Student: The target is an HPt domain-containing protein from Mariniradius: MSTNPPPVNFDRVEEMAEGDADFRAELISALFKSLSELKEKYLEGAEKHDLEILSQIRHKVKPALALFEIQTVESIIQEGKQILQNQGFGEAFLEHLAQFLDAIDDAVAVVEAELGNTPEA

The starting nanobody is: QVQLQESGGGLVQAGGSLRLSCAASGTTISDKVMGWYRQAPGKEREFVATILYDVIIIYADSVKGRFTISRDNAKNTVYLQMNSLKPEDTAVYYCAVARGYLWKNEEDYAYWGQGTQVTVSS

Predicted complex (target, then binder):
């Protein structure tokens, strides 16, 4: 397969909303907040070399990543967990962090753009 | 339009110190990979240091322990503190902004300053 997965599967958002525009807006807003918190906490954990912060944010966001099929971000944070387990905070983790930032920014950008197209009730 | 302006270069005795500044306009440096490179006469431009989010801070082996990269987001400025300077540190020093989050190669950087001369005499 040559198709890259989309950063966020908005078909899942439409399925959950079932045509309710207010609920759809709430879902997208909640997703934006979750992804923004993931970026913030992941950077904090990386800066402080704090495995507890990283573990907590991975656990907290896992349901949302799975529900909205945010596969690239989900895969990357699992790779980061394995890198830390096997190699600790070193060059491999810094390379992973660049990939994470690329992926999370893509996901945040598409969700933020969708917020701009969603009237807030 | 992204513009980078280096300053702080000059002539210094071996063992001395200099602090380079790189003021940026047209972009906000707080979420960008910022780097320092240098080019000595007759040599290729070489990596010196890079910084992103105070998380990714990397130095070339030749300057590790002597140089410190830092930034002041309020002033939109990146610094290179150069201590224990050696004649081999003589070069034009360039500030650069990466296009993405990669830092390892010269091609990862999209915008470059005009450079500031550092000359270390023995």
């Amino acid at each position: 397969m040559s198709t890259n997965p989309p950063p966020v599967n908005f078909d899942r958002v439409e399925e959950m909303a079932e045509g309710d525009a207010d609920f759809r807006a709430e879902l997208i807003s909640a997703l934006f907040k979750s992804l923004s918190e993931l970026k913030e906490k992941y950077l904090e954990g990386a800066e402080k070399h704090d495995l507890e912060i990283l573990s907590q944010i991975r656990h907290k966001v896992k349901p949302a990543l799975a529900l909205f099929e945010i596969q690239t971000v989900e895969s990357i944070i699992q790779e980061g967990k394995q890198i830390l387990q096997n190699q600790g905070f070193g060059e491999a983790f810094l390379e992973h962090l660049a990939q994470f930032l690329d992926a999370i920014d893509d996901a945040v950008a598409v969700v933020e753009a969708e917020l701009g197209n969603t009237p807030e009730a | 339009q992204v513009q980078l302006q280096e300053s702080g270069g000059g002539l210094v005795q071996a063992g001395g110190s200099l602090r380079l500044s790189c003021a940026a306009s047209g972009t906000t440096i707080s979420d960008k990979v910022m780097g320092w490179y240098r080019q000595a006469p007759g040599k290729e431009r070489e990596f010196v240091a890079t910084i992103l989010y105070d998380v990714i801070i990397i130095y070339a082996d030749s300057v590790k322990g002597r140089f410190t990269i830092s930034r002041d987001n309020a002033k939109n400025t990146v610094y290179l503190q150069m201590n224990s300077l050696k004649p081999e540190d003589t070069a034009v020093y360039y500030c650069a902004v990466a296009r993405g989050y990669l830092w390892k190669n010269e091609e990862d950087y999209a915008y470059w300053g005009q450079g500031t001369q550092v000359t270390v005499s023995s």

Tutor: All structures and effects on binding here are a model's predictions, presumably reasonable guesses, but not measurements.

Student: Numbering sequentially along each chain, binder W103 in CDR3 rests against target L94 and E95. I claim W103H binds better than the starting design. Agree or disagree?

Tutor: Disagree; it is predicted to bind far worse. The variant has no reliable placement on the target. Histidine is smaller and more polar, and probably cannot replace tryptophan's broad contact. The starting design remains our baseline.

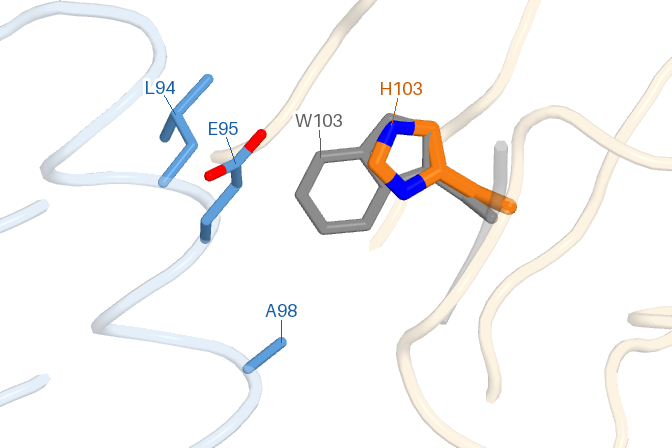
W103H laid onto the earlier pose, with the old side chain gray, the new one orange, and target L94, E95 and A98 blue. Only one of the repeated predictions is pictured each time, with dashes for its possible hydrogen bonds; the discussion ignores those that don't recur across predictions.

Student: Binder Y53 in CDR2 touches target L43 and L101. Would Y53D bind more weakly or more strongly?

Tutor: Much more weakly, by prediction. No convincing complex emerges, plausibly because a short, charged aspartate is a poor partner for two leucines.

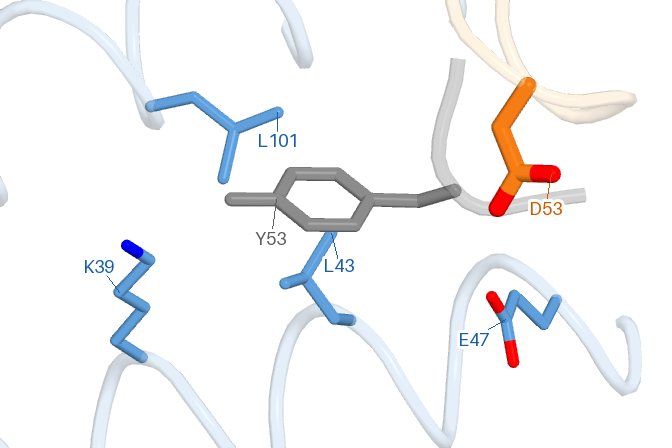
Y53D beside target K39, L43, E47 and L101.

Student: Binder Y101 in CDR3 contacts target A98, L101, D102 and D105, hydrogen bonding to the last. Before I order Y101R, does it hurt binding?

Tutor: Yes, predicted binding suffers badly, and the pose becomes uncertain. Arginine's charge might seem suited to those aspartates, but its flexible chain apparently cannot stand in for a rigid ring tipped with a hydroxyl.

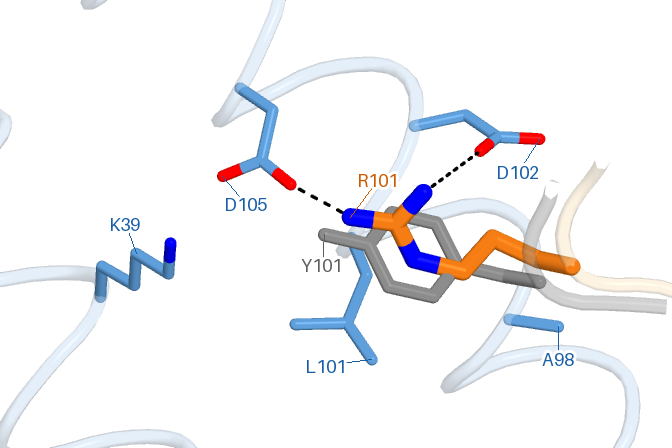
Y101R beside target K39, A98, L101, D102 and D105.

Student: I'm thinking about Y101D for that same tyrosine. Worth it?

Tutor: Probably not; binding is predicted to fall sharply, with no dependable pose. Aspartate removes the ring and would likely be repelled by target D102 and D105.

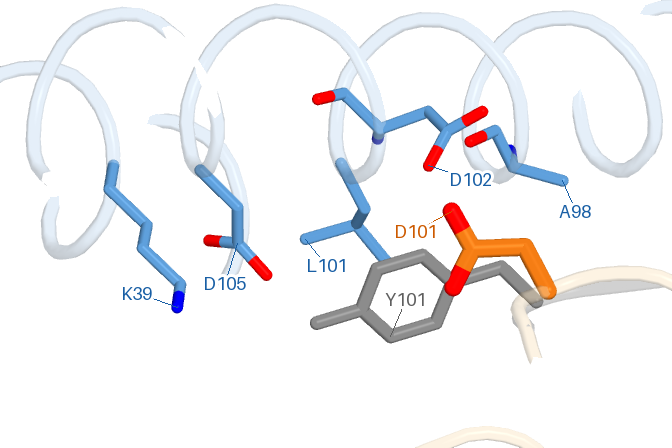
Y101D laid onto the earlier pose, with target K39, A98, L101, D102 and D105.

Student: Binder L102 in CDR3 only grazes target A98. My claim is that L102Y beats the baseline. Agreed?

Tutor: Agreed, it is predicted to bind better. The tyrosine sits more fully against target A98, though that contact need not be the cause; losing leucine could matter too. L102Y joins the baseline.

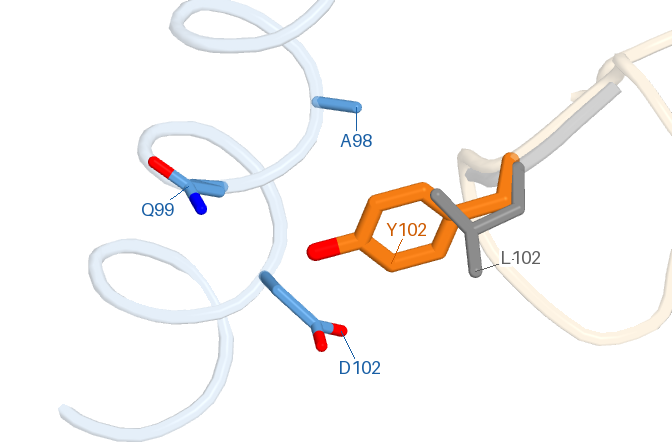
L102Y beside target A98, Q99 and D102.

Student: Would Y102G, taking that ring away from target A98, weaken binding or strengthen it?

Tutor: Probably neither; the predictions are roughly equal. Glycine makes no lasting contact, while binder W103 gains one with target E91. The ring seems dispensable, perhaps because the loop adjusts. The baseline keeps Y102.

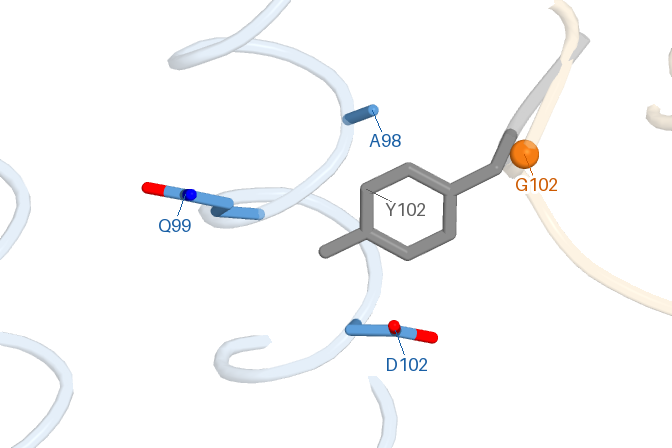
Y102G beside target A98, Q99 and D102.

Student: Binder V55 in CDR2 nestles against target A46, E47 and L97. Before V55K goes on the order sheet, does it harm binding?

Tutor: Yes, a large loss is expected, and the model cannot place the variant confidently. Despite target E47 nearby, lysine's charge may be costly to bury against the alanine and leucine.

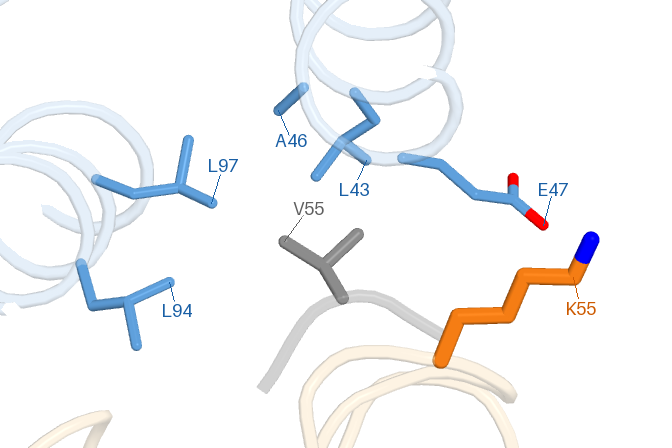
V55K laid onto the earlier pose, with target L43, A46, E47, L94 and L97.

Student: Binder I58 in CDR2 just brushes target L94. Is I58V worth trying?

Tutor: Probably, yes. A gain in binding is predicted. Valine, one carbon smaller, makes similarly faint contact with target L94, so the contacts don't explain the gain. I58V is carried forward alongside L102Y.

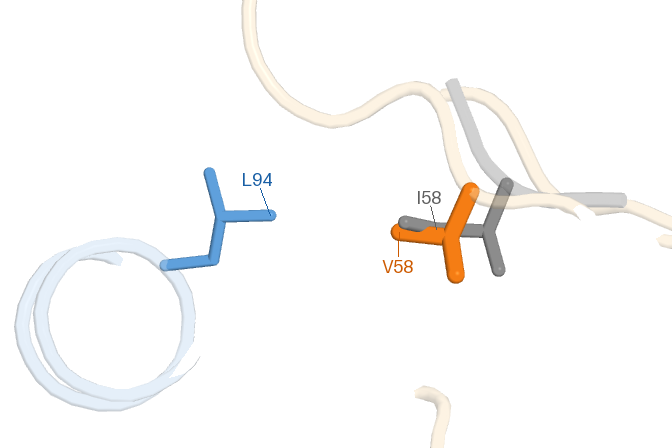
I58V beside target L94.

Student: Binder V55 now touches target A46 and E47. Suppose I claim V55F improves on this baseline. Do you agree?

Tutor: I disagree; predicted binding is about equal. Phenylalanine keeps both contacts and reaches target L43. However, binder Y53 loses target L101, and binder D54 leaves target E47, ending both a contact and a pairing of like charges. These shifts may cancel out. V55 stays.

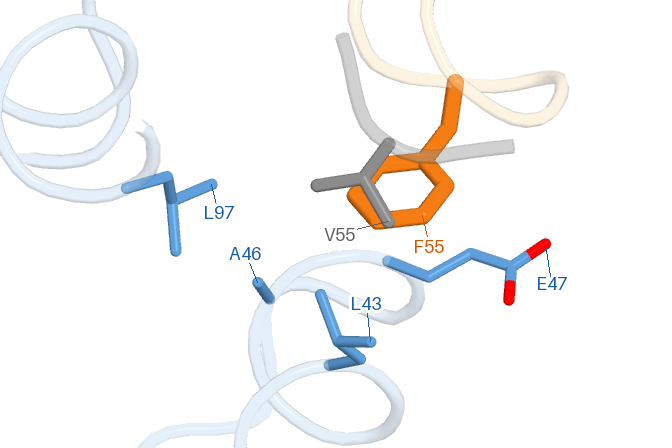
V55F beside target L43, A46, E47 and L97.

Student: Binder Y101 still lies against target A98, L101, D102 and D105, with its hydrogen bond intact. Would Y101F bind more weakly or more strongly?

Tutor: Far more weakly, the model suggests, and no trustworthy pose remains. Only the hydroxyl is removed, which points to the hydrogen bond with target D105 as an important anchor.

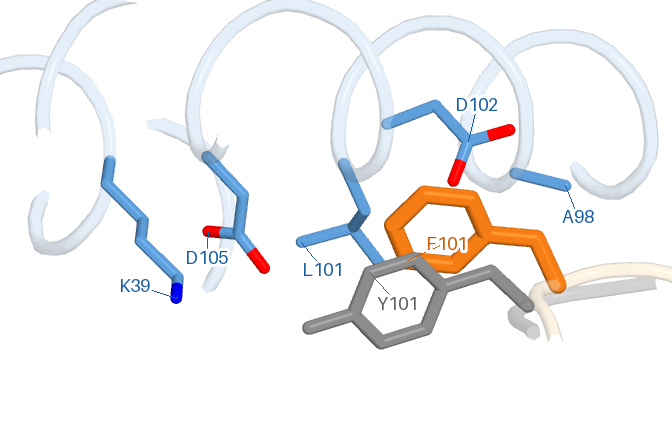
Y101F laid onto the earlier pose, with target K39, A98, L101, D102 and D105.

Student: Before I order Y101D on the current baseline, does replacing that tyrosine hurt here?

Tutor: Yes, computed binding again drops steeply, without a settled pose. The changes adopted elsewhere evidently cannot make up for putting an acid in tyrosine's place beside the target's aspartates.

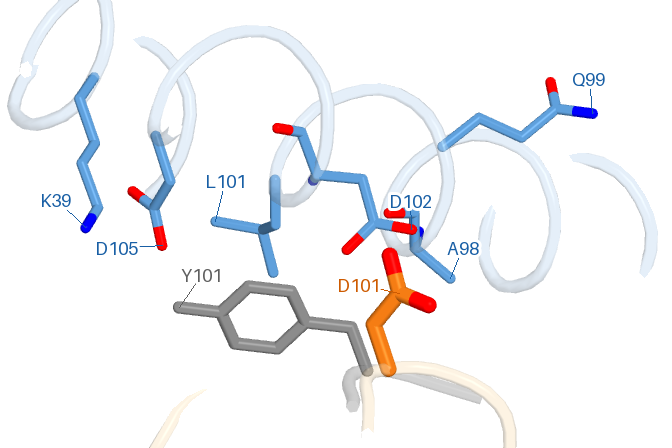
Y101D laid onto the earlier pose, with target K39, A98, Q99, L101, D102 and D105.

Student: Binder Y102 now meets both target A98 and Q99. Is Y102G worthwhile in this setting?

Tutor: Not for binding; essentially no difference is expected. Glycine holds neither contact, again suggesting that this ring's packing contributes little. The baseline is unchanged.

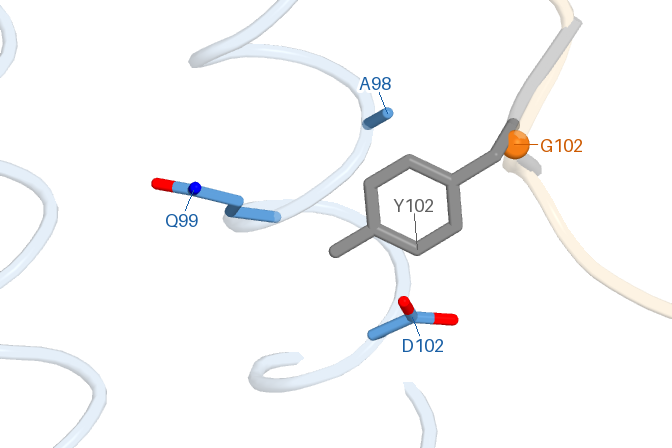
Y102G with target A98, Q99 and D102.

Student: Binder I56 in CDR2 skims target L94 and L97. I claim I56G makes a better binder. Agree or disagree?

Tutor: Agree, modelled binding improves. Glycine itself has no consistent contact, but binder L52 now meets target L94, binder V55 regains target L97, and binder Y102 reaches target D102. Binder Y53 loses target L43. Removing a branched side chain may free the loop so that its neighbours settle better. I56G enters the baseline.

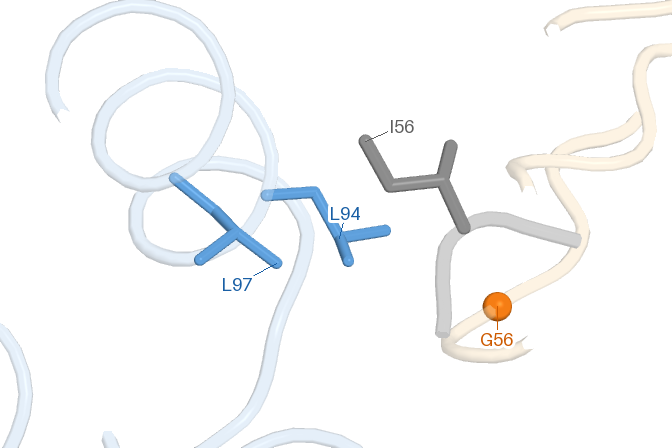
I56G beside target L94 and L97.

Student: With binder V55 now against target A46 and L97, would V55F be weaker or stronger?

Tutor: Probably neither; predicted binding is much the same. Phenylalanine keeps those contacts and adds target E47, while binder Y53 trades target L101 for L43. Binder L52 loses target L94, and binder Y102 loses target D102. The extra bulk seems merely to redistribute contacts, and the baseline keeps valine.

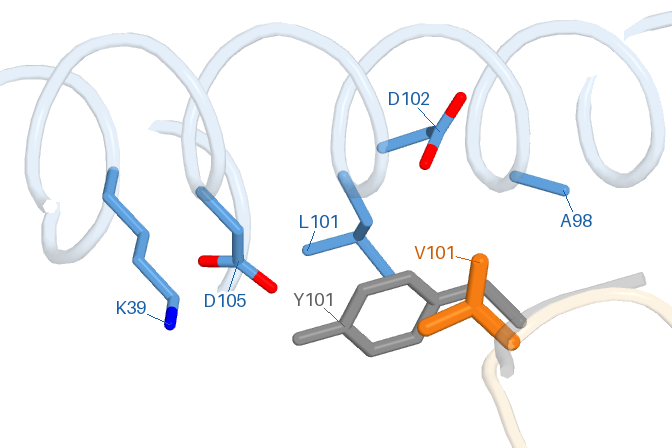
Y101V beside target K39, A98, L101, D102 and D105.

Student: That V55F comparison comes after another variant on the same baseline, Y101V. It replaces the binder tyrosine that touches target A98, L101 and D102 and hydrogen bonds to D105. Before I order it, does it hurt binding?

Tutor: Yes, predicted binding suffers greatly, and no clear pose is found. Valine probably lacks both the reach to cover that patch and a group to bond with target D105. So Y101V is dropped, and V55F, which follows it, also leaves the baseline as it is.

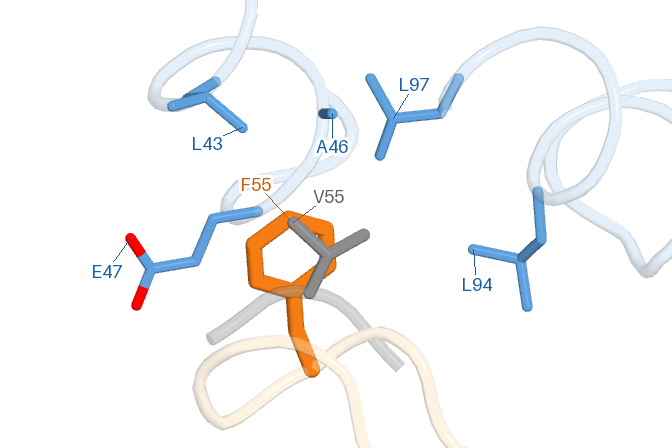
V55F beside target L43, A46, E47, L94 and L97.

Student: Which design comes out best overall?

Tutor: The one carrying I56G, I58V and L102Y. It is predicted to bind far better than the start, with moderate confidence in its interface. Its sequence is: QVQLQESGGGLVQAGGSLRLSCAASGTTISDKVMGWYRQAPGKEREFVATILYDVGIVYADSVKGRFTISRDNAKNTVYLQMNSLKPEDTAVYYCAVARGYYWKNEEDYAYWGQGTQVTVSS

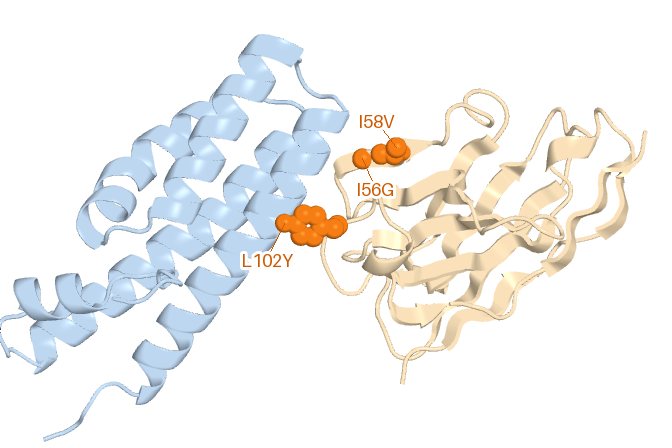
The final complex, with the target pale blue, the binder pale orange, and side chains that differ from the start as orange spheres.

Student: What does this target want from a binder?

Tutor: The predictions favor covering the nonpolar patches on its helices while pairing with nearby acids. Above all, they favor tyrosine at binder position 101, its ring against target A98 and L101 and its hydroxyl bonded to target D105. Arginine, aspartate, valine and even phenylalanine all fare far worse.

They also favor binder W103 over histidine, binder Y53 over aspartate near the target's leucines, and a nonpolar residue, valine or phenylalanine, at binder position 55. Binder K104 forms a modelled salt bridge with target E95, though no variant tests it.

Gains come at binder positions that begin with little contact: glycine at 56, valine at 58, and tyrosine at 102, where glycine does about as well. The predictions argue against putting charge on the nonpolar patches or giving up the hydrogen bond to target D105.